The target is the nascent polypeptide-associated complex protein from Thermoplasma volcanium.

Target sequence: MIPGRMNSREMRRLMAQMGIKSTEMDDVKKVIFVGKEKDYVIENAQVTMIEAQGVKTFQVVGDFRETPKKQEGKKEETFPEDDIKLVMDQTGVAREKAIEALKAASGEPAQAILNLTQK

Starting antibody Fv, numbered sequentially along each chain: VH: QVQLVQSGAEVKKPGASVKVSCKAFGYTFTSSYIHWVRQAPGQGLEWVGWIYPATGGTRYAQKFQGRVTMTRDTSISTAYMELSRLRSDDTAVYYCARFNLWETPGLDSWGQGTMVTVSS VL: DIQMTQSPSSVSASVGDRVTIACQASQYIERLLNWYQQRPGKAPQLLIYAASSLHSGVPSRFSGSGSGTDFTLTINSLQPEDFATYYCQQIYELPWTFGGGTKLEIK

Here is the predicted structure of the unmutated complex.
Amino acid sequence: MIPGRMNSREMRRLMAQMGIKSTEMDDVKKVIFVGKEKDYVIENAQVTMIEAQGVKTFQVVGDFRETPKKQEGKKEETFPEDDIKLVMDQTGVAREKAIEALKAASGEPAQAILNLTQK
Amino acid sequence: QVQLVQSGAEVKKPGASVKVSCKAFGYTFTSSYIHWVRQAPGQGLEWVGWIYPATGGTRYAQKFQGRVTMTRDTSISTAYMELSRLRSDDTAVYYCARFNLWETPGLDSWGQGTMVTVSS
Amino acid sequence: DIQMTQSPSSVSASVGDRVTIACQASQYIERLLNWYQQRPGKAPQLLIYAASSLHSGVPSRFSGSGSGTDFTLTINSLQPEDFATYYCQQIYELPWTFGGGTKLEIK
């Protein structure tokens, strides 16, 4: 402890006078701020919730990074990886085209392969 | 730089009210408590109360309870203190000051003061 | 209410002197004590918080000590600009209260 700094008991007393609560949120591991054009992520987060006069604010300390905006709203259909690989191996097409062919073939790899190889 | 700028001096008669303003610059107005402290001529300092601008929540010293009202307008970063039913012993300089809980728990920025004179 | 008693009420000293100002609380206040300087015609300014921590920009010739009920402010090597009134303040319980002040006059 640096000499002259408040200890935790003194700080709690001062906070109580002003109606301020401080809660460690030990179960929070990551914080994501969702922005309009990008997201901001803090990994290995240490989060303290501070409530003053009924308003909650949060102090977040951790490894800060920015990420591209999360692509939400378009569900990708998924197929077993073995089926996708089979279509790619038998036809030579890229993964995206193999997925498209599987979708058109209702998930059936043999039909997808047949559709991609006729013509 | 943090700066608090108060309204000008006022001369009032007993029984009147006064409203002093305190405009904040250089920090997020809603993030800190504003305290009001007064000083009668030639005398020491007396705590009046505080307001938390984010909510408008207040606490007043008991001797002023019922006569003081603290408010704020967050759109112009301004706090107000209104003292009613003035008497001659309310003559004082009234200061607003920012209380910084987290960095330096104290009144770390003060307005220039507003002289309120109550005389008949 | 917690009463704060400052002594002396005034002191006269020369440039270069060491000056000590005392502040006593009427009850235990831990280290929840601040010191302020008020120059004539000016608003008070925070000098020391938490009994002994210097506020940013305050010269190192100022120091504070104490806990519990008895506190001191010391000015080493007094300068002409230190001519002012000094106030202690407890922030242990509301209403926050100030000492009566110590007026420092420089000979």

Every structure and binding effect here is computed rather than measured.

Where VH Tyr52Phe and Trp102Val are made with VL Ser53Asn and Ile91Leu, predicted affinity is preserved. In CDR-H3, the small valine gives up tryptophan's packing against target Met15, Ile20 and Ile50. New contacts near the target's N-terminus, including VL Asn53 against Arg5, may compensate. The other two edits keep their contacts, and the starting design stays.

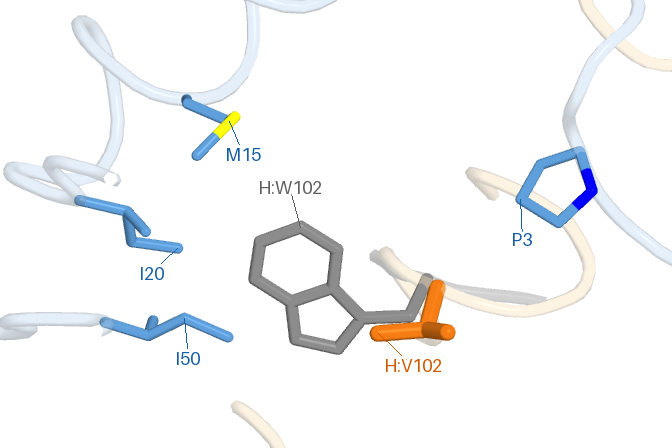
VH Trp102Val near target Met15, Ile20 and Ile50, with the old side chain gray, the new one orange and the target blue. Only one of the repeated predictions is pictured each time, with dashes for its possible hydrogen bonds; some don't hold up in repeat predictions, and the text doesn't count them.

Once VL Arg31Tyr, Ser52Phe and Leu94Gln are made, the modelled interaction is undermined. VL Arg31 in CDR-L1 had formed a salt bridge with target Glu10, which tyrosine cannot replace. That is a plausible cost, but this design yields no reliable structure to separate the edits.

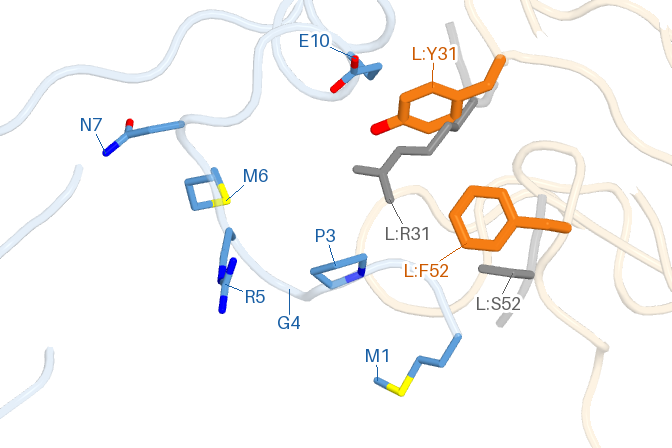
VL Arg31Tyr and Ser52Phe near target Gly4, Arg5 and Glu10.

Introduce VH Leu101Tyr with VL Ala50Ser and Tyr92Asp, and what you get is a decline in predicted binding. VH Leu101 had nestled among Met11, Leu14, Met15 and Met18 on the target's helix, while VL Tyr92 lay against target Arg13. The new arrangement is uncertain, but tyrosine may be too large and polar for that greasy patch, and aspartate offers little packing surface.

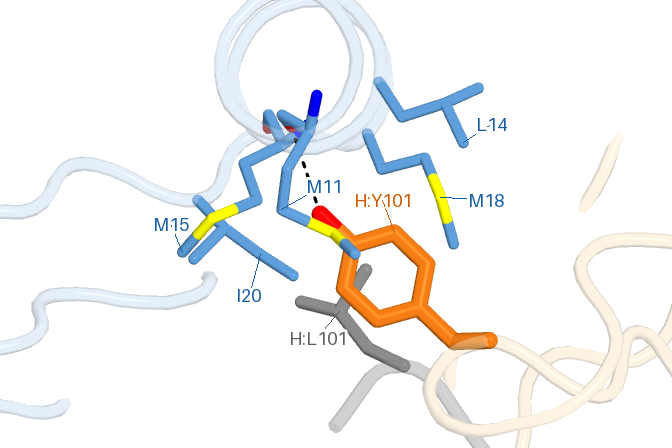
VH Leu101Tyr beside target Met11, Leu14, Met15 and Met18.

With VL Ser53Thr and Glu93Gln, computed affinity holds steady. The threonine in CDR-L2 settles against target Gly4, while the glutamine in CDR-L3 loses a salt bridge to target Arg13. Either the effects cancel or neither matters much, and neither edit is kept.

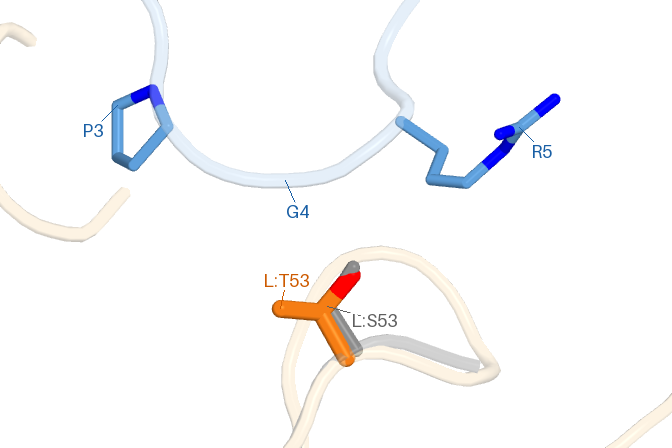
VL Ser53Thr beside target Pro3, Gly4 and Arg5.

Once VH Leu101Ile and Trp102Phe are combined with VL Ser53Thr, the predicted interaction matches that of the starting design. VH Ile101 still touches target Met11, Leu14 and Met15, and VH Phe102 still reaches Ile20 and Ile50, though each sheds a methionine contact. VL Thr53 adds a hydrogen bond to the backbone of target Arg5, with no net benefit.

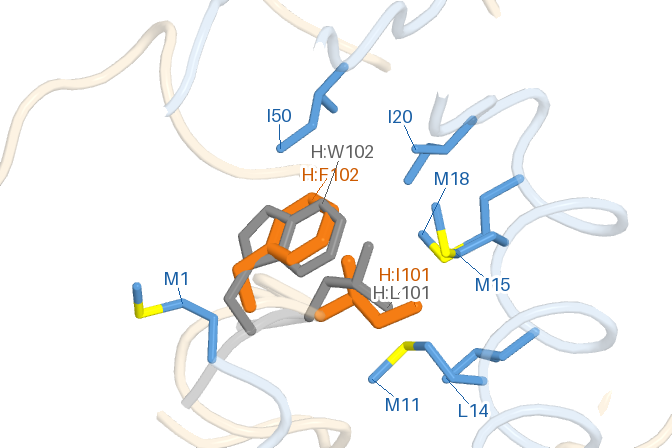
VH Leu101Ile and Trp102Phe among target Leu14, Met15, Ile20 and Ile50.

Introduce VH Tyr33Trp, Leu101Ile and Trp102Val, and there is no shift in modelled binding. In CDR-H1, tryptophan keeps the packing against target Met18 and Ile20 but loses tyrosine's hydrogen bonds to the Met18 backbone and Gln53. VH Val102 makes no lasting contact, while VH Ile101 now reaches target Ile20, perhaps offsetting some of the loss.

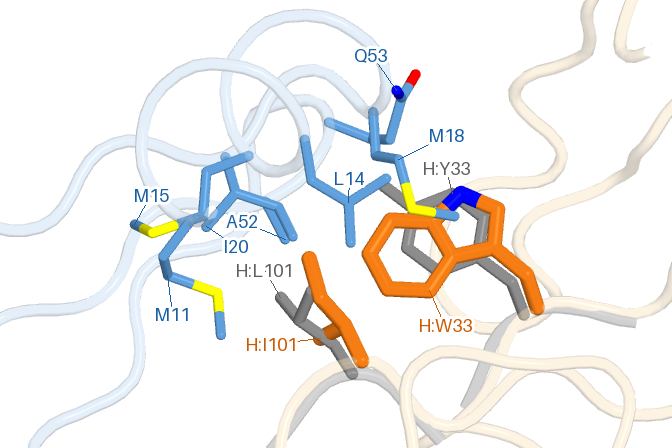
VH Leu101Ile and Tyr33Trp around target Met18, Ile20 and Gln53.

Where VH Tyr52Lys, Leu101Ile and Trp102Met are made, predicted affinity slips. No dependable structure emerges. Since the isoleucine has been tolerated, suspicion falls on the lysine, a charge replacing a ring that lay against target Ala52 and Gln53, or on the flexible methionine.

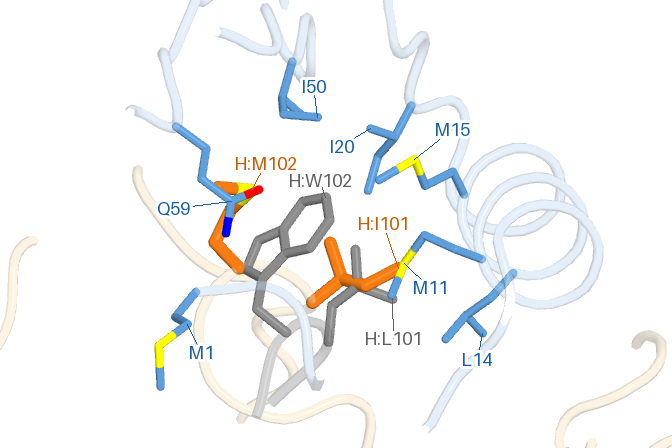
VH Leu101Ile and Trp102Met near target Met15, Ile20 and Ile50.

Once VH Gly57Trp and Trp102Phe are made, the computed interaction is slightly strengthened. The CDR-H2 glycine only grazed target Gln53, whereas tryptophan covers both Gln53 and Met18, although VH Tyr33, Trp50 and Tyr52 lose their own Gln53 contacts. VH Phe102 keeps target Ile20 and Ile50. The added ring may explain the small gain, but neither edit is tested alone. This becomes the best design so far.

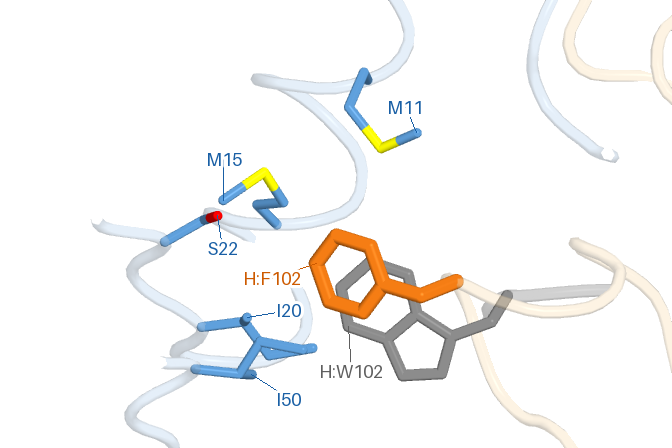
VH Trp102Phe beside target Met15, Ile20 and Ile50.

Add VL Glu30Lys and Leu32Ile to that design, and predicted binding declines. VL Glu30 had paired with target Arg9 while sitting near the like-charged Glu10, and VL Leu32 had touched target Met6, Glu10 and Leu14. Lysine could repel Arg9, or the beta-branched isoleucine could fit poorly. Without a trustworthy structure, both remain guesses.

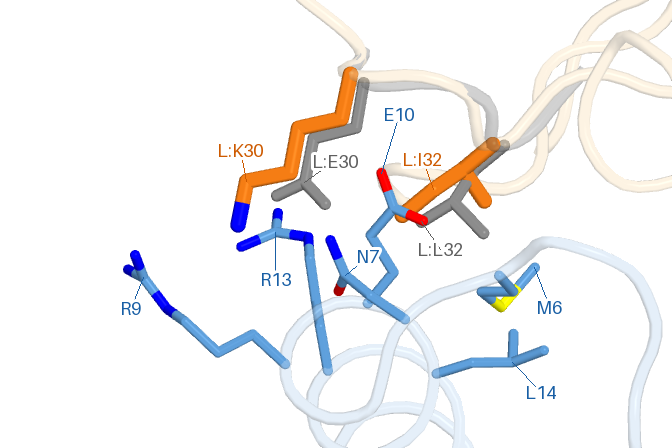
VL Leu32Ile and Glu30Lys near target Met6, Arg9 and Glu10.

Where VH Tyr52Asn, the reversal VH Trp57Gly and VL Glu93Gln come together, expected affinity is unchanged. The tryptophan's packing and the salt bridges to target Arg9 and Arg13 disappear, and VH Asn52 only brushes target Ala52. In possible compensation, VH Thr55 gains a hydrogen bond to target Gln53. The best design so far stands.

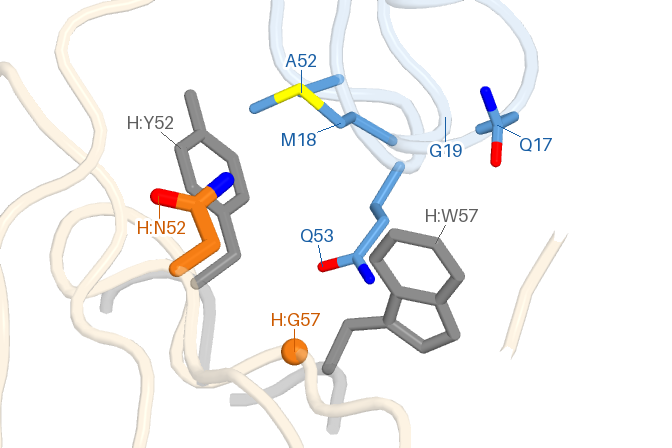
VH Trp57Gly and Tyr52Asn near target Met18, Ala52 and Gln53.

Once VH Leu101Ile joins VL Ser53Thr and Glu93Gln, the modelled interaction remains level with the best design so far. Isoleucine touches the same helix residues as leucine, threonine adds contact with target Ile2, and glutamine again gives up the Arg13 salt bridge. The set is not adopted.

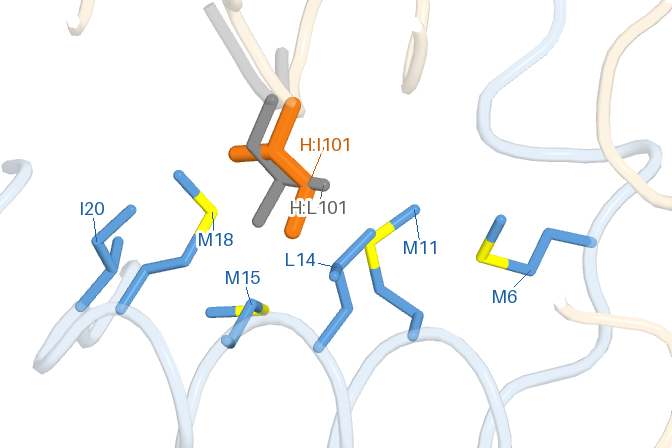
VH Leu101Ile facing target Met11, Leu14 and Met15.

Introduce VH Tyr52Asn and Leu101Ile with VL Ser53Thr and Glu93Gln, and you get an improvement in predicted binding. VH Asn52 and Thr55 both hydrogen-bond to target Gln53, and VH Ile101 extends to target Met18. Only the asparagine distinguishes this design from the previous one, so trading a ring against target Ala52 for a polar partner to Gln53 appears to help. Context probably matters, since the earlier asparagine design lacked that direct bond and brought no gain. All four edits carry forward.

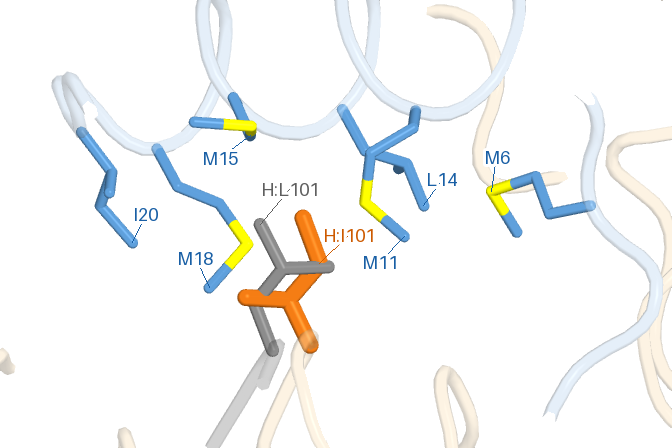
VH Leu101Ile facing target Met11, Leu14, Met15 and Met18.

With VH Ser32Ala, Trp57Gly and Thr104Val, computed affinity is preserved. The alanine makes no steady contact, and the valine just skims target Pro3. Removing the tryptophan costs its packing, but VH Tyr33 and Trp50 regain target Gln53, suggesting that the neighbors can fill in. The best design so far keeps its tryptophan.

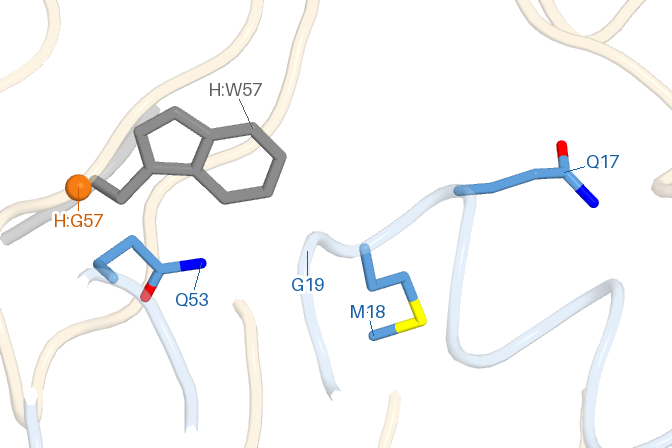
VH Trp57Gly beside target Met18, Gly19 and Gln53.

Once VH Ala54Leu, Asn100Arg and Thr104Val are made, the predicted interaction is strengthened. The CDR-H2 leucine reaches target Val55, a hydrophobic strand residue that alanine left alone. Neither CDR-H3 edit makes steady contact, but nearby VH Ile101 gains target Ile20 and VH Phe102 gains Met11, so the loop may sit differently. VH Tyr33 also recovers its bond to target Gln53. No edit can take sole credit, and all three are kept.

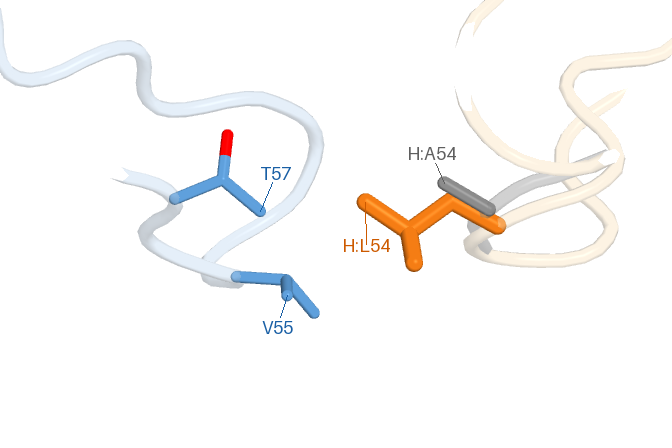
VH Ala54Leu near target Val55 and Thr57.

That design is the best overall, predicted to bind far better than the start, with moderate confidence in its interface. It carries VH Tyr52Asn, Ala54Leu, Gly57Trp, Asn100Arg, Leu101Ile, Trp102Phe and Thr104Val, plus VL Ser53Thr and Glu93Gln.

Final sequence: VH: QVQLVQSGAEVKKPGASVKVSCKAFGYTFTSSYIHWVRQAPGQGLEWVGWINPLTGWTRYAQKFQGRVTMTRDTSISTAYMELSRLRSDDTAVYYCARFRIFEVPGLDSWGQGTMVTVSS VL: DIQMTQSPSSVSASVGDRVTIACQASQYIERLLNWYQQRPGKAPQLLIYAASTLHSGVPSRFSGSGSGTDFTLTINSLQPEDFATYYCQQIYQLPWTFGGGTKLEIK

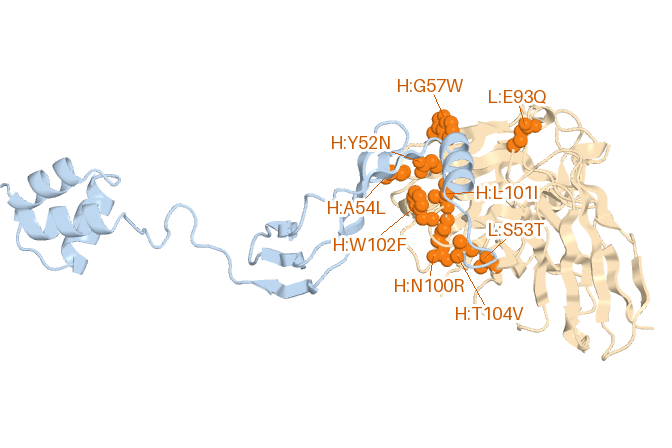
The final complex, with the target pale blue, the binder pale orange and the changed side chains as orange spheres.

Against this target, the predictions favor hydrophobic cover for Met11, Leu14, Met15, Met18, Ile20 and Ile50. Leucine or isoleucine suits VH 101, and an aromatic ring at VH 102 reaches Ile50, although valine is tolerated. Target Gln53 suits hydrogen-bonding partners such as VH Tyr33, Asn52 and Thr55, with VH Leu54 covering target Val55 and VH Trp57 adding optional packing.

On the VL side, the favored designs keep Arg31 against target Glu10, Leu32 against Met6, and the CDR-L3 backbone bonded to Arg13 and Gln17. The charge at VL 93 appears dispensable. The changes to be wary of, each seen only alongside others, are tyrosine at VH 101, charged replacements for the rings at VH 52 or VL 92, and removing or reversing the charges in CDR-L1.